The starting design is an 83-residue minibinder aimed at a DUF1828 domain-containing protein from Bacillota. Every structure here is a model, and whether a mutation strengthens, weakens or preserves binding is decided by computation, without measurement.

Target, possibly a single domain of the protein: MMELFAKRMTWELDNDKGLSCLFFEWEDGYFTLSRKTGADALRLEMNDPANGQLIDPDCFEYALDNTRFRLNIVRNNRKVLRYLEEHHINTELYGEIVLHYTPLSKPQLETLSAVVLRLFFGELLF

Starting binder: PITIIEVLEKIIIFLQNSPNPVIRDIKEKLKEVIEILKKNPNKDPEVIEKIKKLIKEIIKELEQLPGFMVIIMILRRILRKLQ

Modelled complex:
């Protein structure tokens, strides 16, 4: 499990490069979640582009509130376990991540929630 | 791109691992909404009001639990679409 305390946090929905993304930065590292418009997988990246992996968002559970974002791989699901093995997912790095941040205002949480929605559910037809 | 029924099905899968009896009630209501939507492809006003009532009940239950802001946002978006 990684507990990380953000010094800086930014998020974007459909930016000018066709990405929706979350970026968390601390003194000597960073964590990014991103998804290209139309894609069906998340890119997770921790501290080094070489750690980047594309992972099916259905492999994760998550919880989001105004001070914390928790993200963990679902380990009690056979489809997920097979996916992790077949795609050589780095579960030491991405297995469980808890990101702490300065309390968000209601509008900030709403816009962050919209990005998280896009990252895990993709484009809604409604 | 993902439809309303597909999103509701994904929410049920997301909730499948919870032993919480409130979550079980939410899953049953979600299944009921899906069945009603499948049986009534036209926008019969009486059917739409029934679906809206169920979704509002689900939101009230989820609001009492931590961590479901994204799912609540999705359900509110569905309510607006069903107008």
């Amino acid at each position: 499990m990684m507990e990380l305390f953000a010094k800086r946090m930014t998020w974007e929905l459909d930016n000018d490069k066709g990405l929706s993304c979350l970026f968390f930065e601390w003194e000597d590292g960073y964590f990014t979640l991103s998804r290209k418009t139309g894609a069906d997988a998340l890119r997770l990246e921790m501290n080094d582009p070489a750690n980047g992996q594309l992972i099916d968002p259905d492999c994760f559970e998550y919880a989001l509130d105004n001070t914390r974002f928790r993200l963990n791989i679902v380990r009690n699901n056979r489809k997920v376990l097979r996916y992790l093995e077949e795609h050589h997912i780095n579960t030491e790095l991405y297995g469980e991540i808890v990101l702490h941040y300065t309390p968000l205002s209601k509008p900030q949480l709403e816009t962050l929630s919209a990005v998280v929605l896009r990252l895990f559910f993709g484009e809604l037809l409604f | 791109p993902i439809t309303i029924i597909e999103v509701l099905e994904k929410i049920i899968i997301f909730l499948q691992n919870s032993p919480n009896p409130v979550i079980r009630d939410i899953k049953e209501k979600l299944k009921e909404v899906i069945e009603i939507l499948k049986k009534n492809p036209n926008k019969d006003p009486e059917v739409i009001e029934k679906i809206k009532k169920l979704i509002k009940e689900i939101i009230k239950e989820l609001e009492q639990l931590p961590g479901f802001m994204v799912i609540i946002m999705i359900l509110r978006r569905i309510l607006r679409k069903l107008q």

The binder sits on the target through its opening loop and helices 1 and 4. Ile2 pairs backbones with target Glu123 and Leu125, while Lys10 forms a salt bridge with target Asp58. Met69, Val70, Met73 and Ile74 lie along the target helix bearing Leu109 to Phe121. Ile4, Val7, Arg77, Ile78 and Lys81 surround the target's last residue, Phe126.

Is p.Lys10Tyr + p.Met69Glu positive, negative or null for predicted affinity?

Result: Strongly negative, most likely. No reliable pose emerges. Tyrosine cannot reproduce Lys10's salt bridge to target Asp58, and glutamate puts a charge where Met69 meets oily target Leu109; either could be costly.

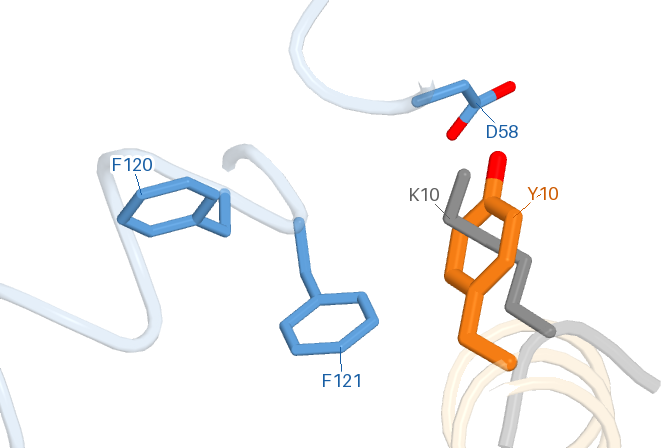
Binder p.Lys10Tyr near target Asp58, Phe120 and Phe121, with the old side chain gray, the new orange and the target blue. In every panel, a dashed line is a polar contact in that particular model; the description keeps to bonds found in a majority of the models.

For predicted binding, is p.Val7Lys + p.Asn17Asp + p.Val70Ile + p.Arg77Lys an upgrade or a downgrade?

Result: A large downgrade, with no dependable placement. Lys7 brings charge to a hydrophobic contact with target Phe126, and Ile70 adds bulk against target Tyr62, Val116 and Leu117. Both are plausible causes.

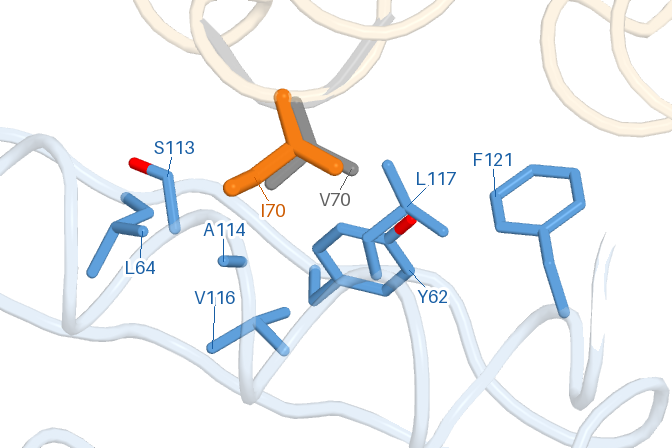
Binder p.Val70Ile, overlaid on the earlier pose, among target Tyr62, Val116 and Leu117.

How is p.Phe14Met + p.Met73Arg expected to fare against the best design so far?

Result: Far worse, and its pose is uncertain. Phe14, on helix 1, had rested on target Glu61 and Tyr62. Met73 had covered target Ala114 and Leu117, a nonpolar patch that may not suit arginine.

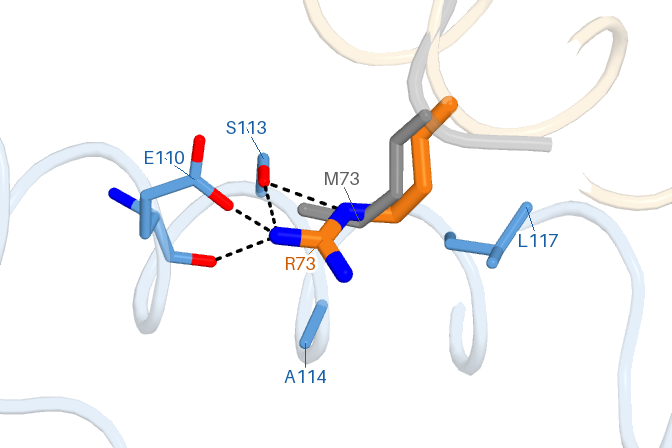
Binder p.Met73Arg beside target Glu110, Ser113, Ala114 and Leu117.

Is p.Ile2Val + p.Phe14Met + p.Gly67Ser + p.Arg77Lys modelled as a stronger or weaker binder?

Result: Neither; it is about on par, so the starting design stays. Val2 loses hold of target Glu123 and Leu124, and Lys77 only grazes target Phe126. Perhaps in compensation, Met14 reaches target Phe121 and Asn17 hydrogen-bonds to target Glu61. Since Met14 is tolerated here, Arg73 looks the likelier problem in the previous variant.

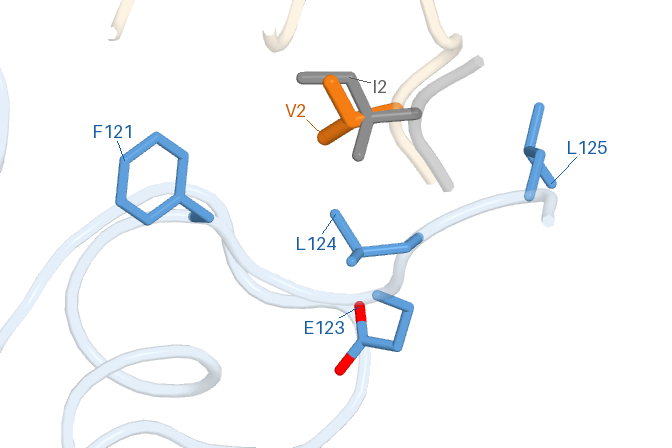
Binder p.Ile2Val near target Phe121, Glu123, Leu124 and Leu125.

Would p.Ile2Val + p.Gln16Lys + p.Ile78Val + p.Lys81Ile hurt the binder's predicted grip?

Result: Yes, it would weaken it. Val78 and Ile81 still meet target Phe126, but position 2 loses its backbone pairing entirely. Valine kept part of that pairing in the previous variant, so the accompanying mutations probably matter.

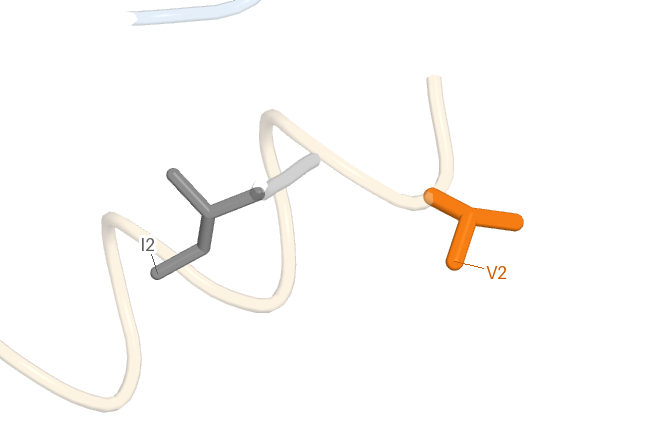
Binder p.Ile2Val, with the old binder overlaid on the new pose and no target residue close enough to draw.

Rate p.Phe14Trp + p.Asn17Ile as positive, negative or null for computed affinity.

Result: Negative, most likely, with no trustworthy pose. Tryptophan may crowd target Glu61 and Tyr62, while isoleucine removes a polar group from a loop at the interface's edge.

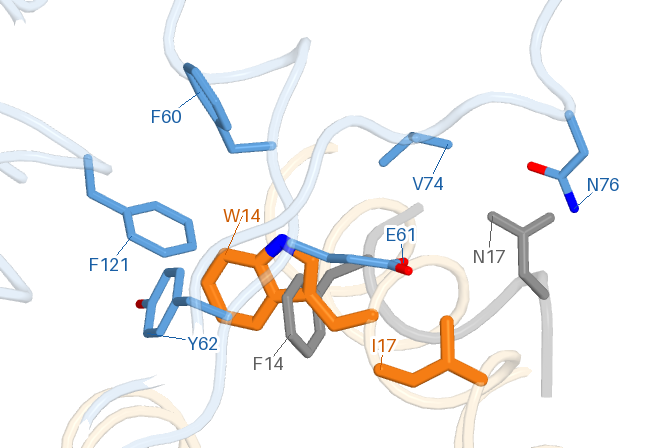
Binder p.Phe14Trp + p.Asn17Ile near target Glu61, Tyr62 and Asn76.

Is p.Val70Leu + p.Arg77Ser an upgrade or a downgrade for modelled binding?

Result: A steep downgrade, and the model cannot settle on a placement. Leucine may overfill Val70's space between target Tyr62 and Leu117. Serine is probably too short for Arg77's hydrogen bond to the backbone of target Phe126.

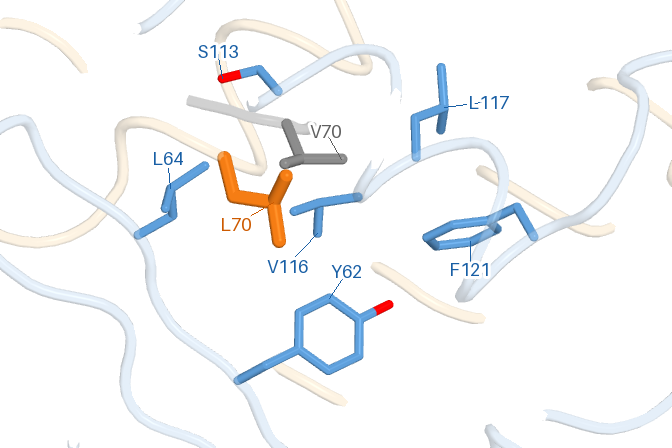
Binder p.Val70Leu among target Tyr62, Ser113, Val116 and Leu117.

How does p.Ile2Leu + p.Met69Ala fare in prediction?

Result: Far better, and it becomes the best design so far. Leu2 keeps the backbone pairing and adds packing against target Phe121. Ala69 still touches target Leu109 and gains both packing and a backbone hydrogen bond with target Leu64, which Val70 now reaches too. The smaller side chain may let helix 4 approach that strand, though the two mutations' contributions cannot be separated.

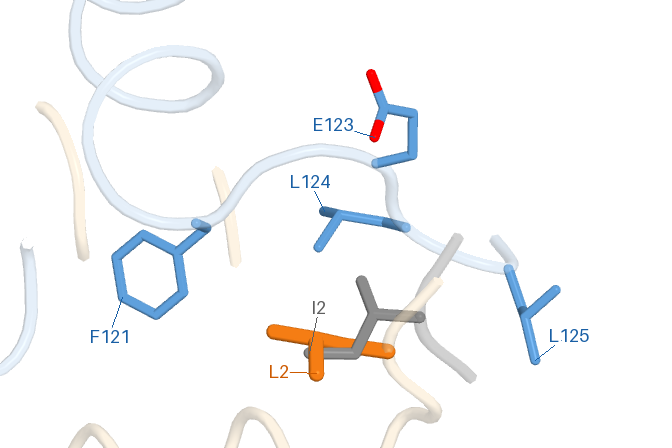
Binder p.Ile2Leu beside target Phe121, Glu123, Leu124 and Leu125.

Is p.Leu2Gln + p.Phe14Tyr predicted to bind more strongly or weakly than the new best design?

Result: More weakly. Gln2 and Tyr14 gain hydrogen bonds to the backbones of target Phe121 and Tyr62, respectively, but Leu2's packing against target Phe121 and Leu124 disappears. The polar bonds apparently do not repay the lost hydrophobic contact.

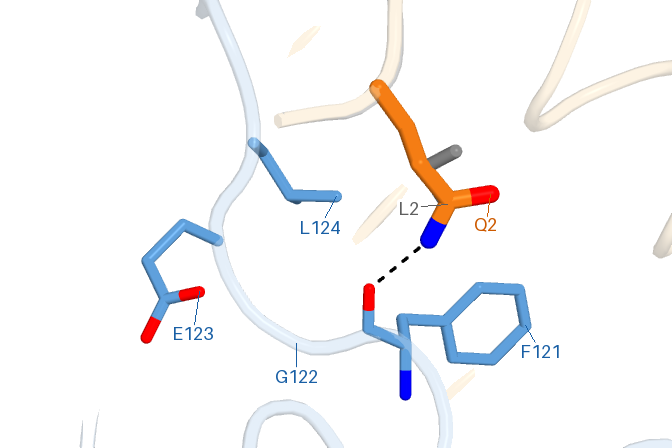
Binder p.Leu2Gln near target Phe121, Glu123 and Leu124.

Would p.Pro1Gly + p.Lys10Tyr + p.Phe14Met + p.Phe68Asn hurt the expected grip on the target?

Result: Yes, severely, leaving no credible pose. Lys10 again gives up the charge that pairs with target Asp58, and glycine may loosen the terminus where Pro1 rests on target Glu123 and Leu125.

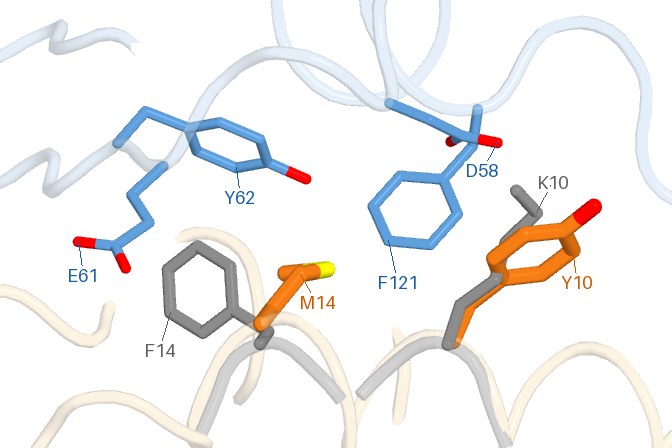
Binder p.Lys10Tyr + p.Phe14Met, overlaid on the earlier pose, near target Asp58, Tyr62 and Phe121.

What is the predicted effect of p.Pro1Gln + p.Lys10Gln + p.Gly67Ser + p.Val70Ala on affinity: positive, negative or null?

Result: Strongly negative, most likely; its placement is unresolved. Gln10 is uncharged, and Ala70 may underfill valine's site. Serine could also disturb the loop where Gly67 now hydrogen-bonds to the backbone of target Leu64.

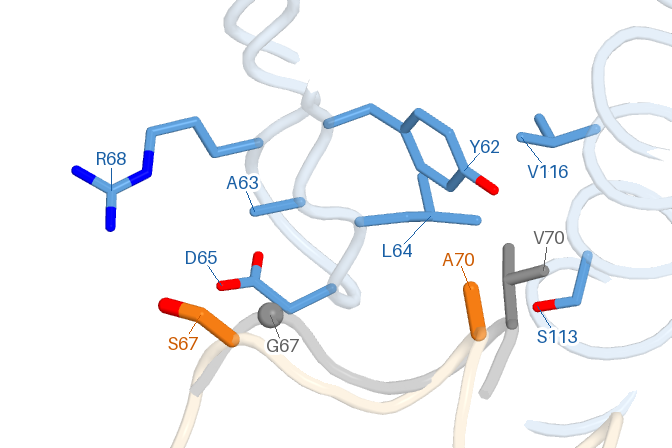
Binder p.Val70Ala + p.Gly67Ser, overlaid on the earlier pose, near target Tyr62, Leu64 and Val116.

For computed binding, is p.Pro1Trp + p.Thr3Tyr an upgrade or a downgrade?

Result: A large downgrade. Trp1 makes no lasting contact and Tyr3 merely brushes target Leu124. Between them, Leu2 loses its packing and its backbone bond to target Glu123. The bulky neighbors seem to displace it, and new contacts from Val7 and Ile74 to target Leu125 do not compensate.

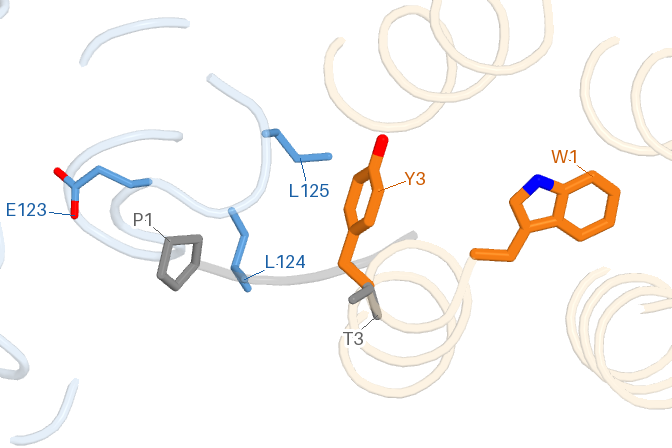
Binder p.Pro1Trp + p.Thr3Tyr beside target Glu123, Leu124 and Leu125.

How is p.Leu2Tyr + p.Arg77Ser predicted to compare with the best design so far?

Result: It fares far worse. Tyr2 still meets target Phe121 and Leu124, but both it and Pro1 let go of target Glu123. Ser77 no longer reaches target Phe126. The hold on the target's tail appears to loosen from both sides.

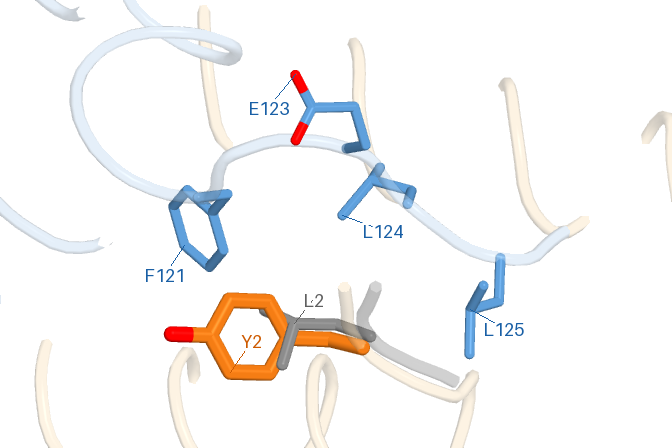
Binder p.Leu2Tyr near target Phe121, Glu123, Leu124 and Leu125.

Is p.Thr3Tyr + p.Lys10Asn + p.Asn17His + p.Ala69Val expected to be a stronger or weaker binder?

Result: Much weaker, with no convincing pose. Asn10 cannot form the salt bridge, branched Val69 may obstruct the approach to target Leu64, and Asn17's hydrogen bond to target Asn76 is also at risk.

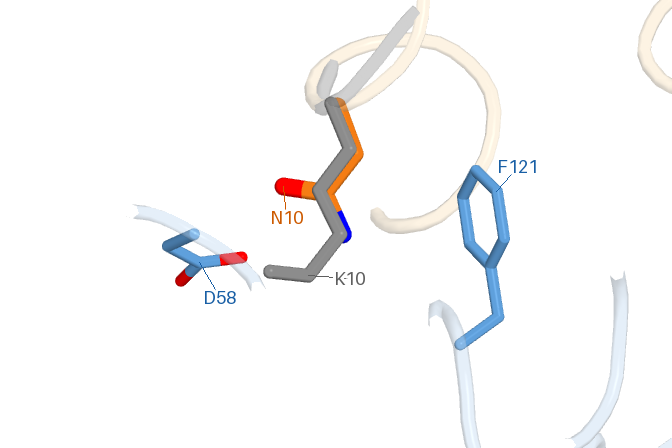
Binder p.Lys10Asn, overlaid on the earlier pose, near target Asp58 and Phe121.

Would p.Ile13Lys + p.Phe14Asn + p.Ile51Val + p.Met73Tyr hurt the modelled grip?

Result: No, it would improve it, and this becomes the best design so far. Tyr73 covers the same target residues as methionine, Glu110, Ser113, Ala114 and Leu117, perhaps more fully with its ring. Asn14 gives up most of phenylalanine's contact, Ile11 gains target Phe121, and Lys13 and Val51 make no steady contact. These shifts do not pinpoint the source of the gain.

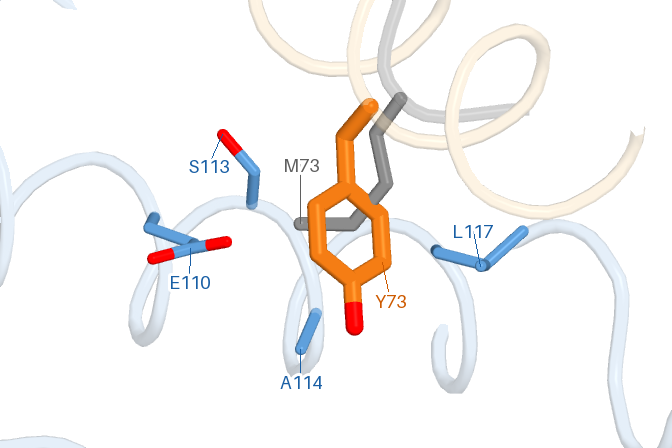
Binder p.Met73Tyr against target Glu110, Ser113, Ala114 and Leu117.

Rate p.Lys10Arg + p.Pro66Ile + p.Tyr73Asn + p.Lys81Ala as positive, negative or null for predicted affinity.

Result: Negative, most likely. Arg10 stays positively charged yet trades the salt bridge for a bond to the backbone of target Phe120. Asn73 bonds to the backbone of target Glu110 but uncovers target Ala114 and Leu117. These losses presumably outweigh Ile66's new contact with target Asp65.

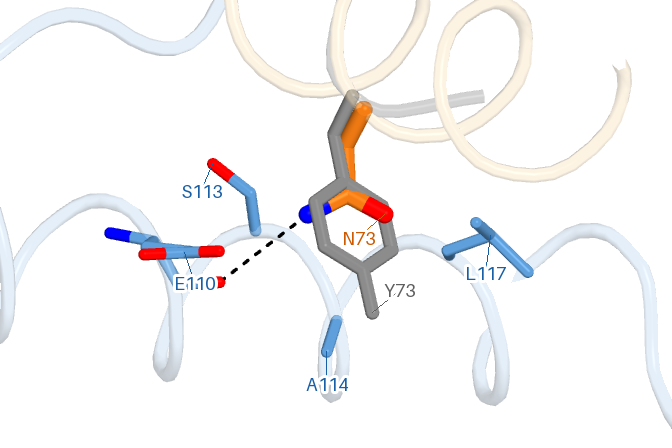
Binder p.Tyr73Asn beside target Glu110, Ser113, Ala114 and Leu117.

For expected binding, is p.Phe68Gln + p.Lys81Tyr an upgrade or a downgrade?

Result: Neither; it is a sideways move and is not carried forward. Position 68 only skims target Leu64 with either side chain, and Tyr81 rests on target Phe126 as lysine did. Both positions seem permissive.

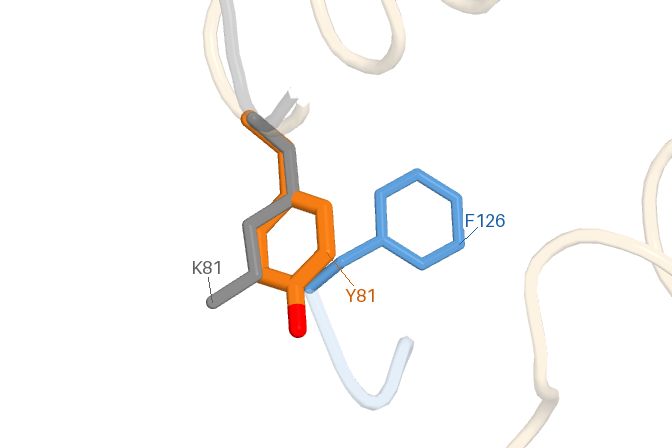
Binder p.Lys81Tyr beside target Phe126.

How does p.Leu2Ile + p.Lys10Leu + p.Lys13Arg + p.Tyr73Met fare in the prediction?

Result: Far worse, with no reliable pose. Ile2 and Met73 were both accommodated in the starting design, and position 13 lies off the interface. Suspicion therefore falls on Leu10, which cannot pair with target Asp58, though the reversions may contribute.

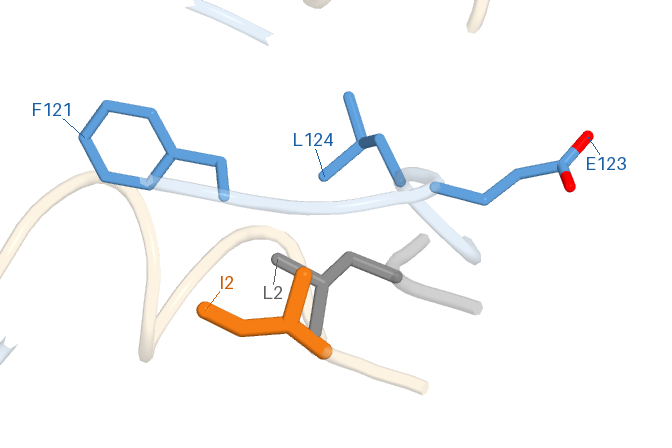
Binder p.Leu2Ile near target Phe121, Glu123 and Leu124.

Is p.Leu2Met + p.Val7Thr + p.Arg77Gln + p.Ile78Asp a stronger or weaker binder, as computed?

Result: Much weaker, and its placement is uncertain. Positions 7, 77 and 78 all contact target Phe126. Polar threonine and charged aspartate probably suit that ring poorly, and glutamine may not reproduce arginine's bond to its backbone.

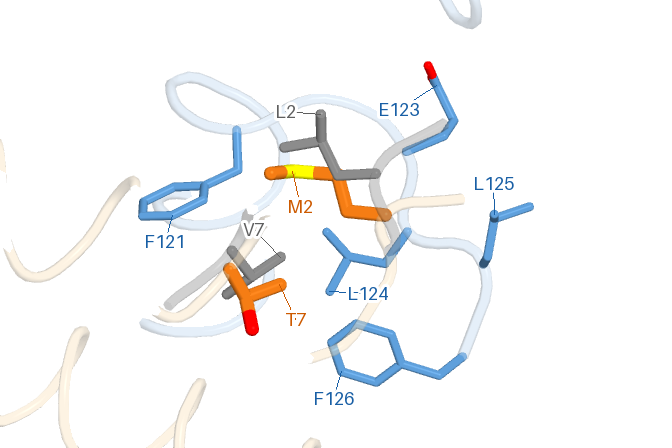
Binder p.Leu2Met + p.Val7Thr, overlaid on the earlier pose, near target Phe121, Leu124 and Phe126.

The best design overall carries p.Ile2Leu + p.Ile13Lys + p.Phe14Asn + p.Ile51Val + p.Met69Ala + p.Met73Tyr. It is predicted to bind far better than the start, with a confidently modelled interface.

Final binder: PLTIIEVLEKIIKNLQNSPNPVIRDIKEKLKEVIEILKKNPNKDPEVIEKVKKLIKEIIKELEQLPGFAVIIYILRRILRKLQ

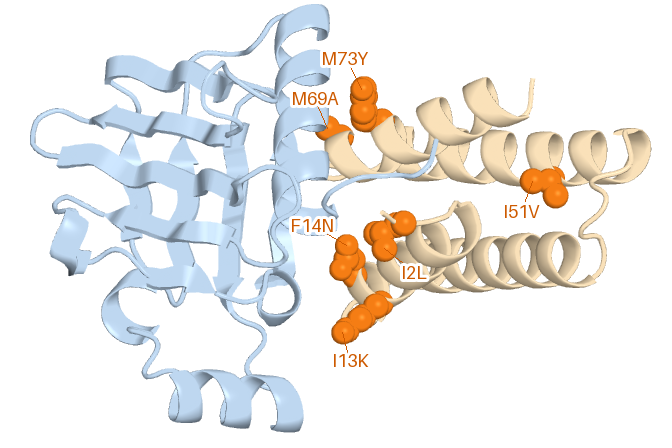
The whole final complex, with the target pale blue, the binder pale orange and side chains that differ from the start as orange spheres.

The predictions favor hydrophobic coverage of this target, anchored by backbone pairing and a salt bridge, although mutations were always tested in groups. At the target's tail, they favor binder Pro1 and Leu2, with nonpolar Ile4, Val7 and Ile78 and a long Arg77 around target Phe126. On helix 1, they favor Lys10 facing target Asp58, since every variant replacing it fares worse, and Ile11 against target Phe121. Along the target's helix and neighboring strand, they favor Gly67, a small Ala69, a valine-sized residue at 70, a broad Tyr73 and hydrophobic Ile74.

Binder positions 14, 68 and 81 appear more forgiving. The predictions argue against bulky neighbors for Leu2, resizing Val70, shortening Arg77 to serine, placing charge in the nonpolar contacts, and trading hydrophobic packing for an isolated hydrogen bond.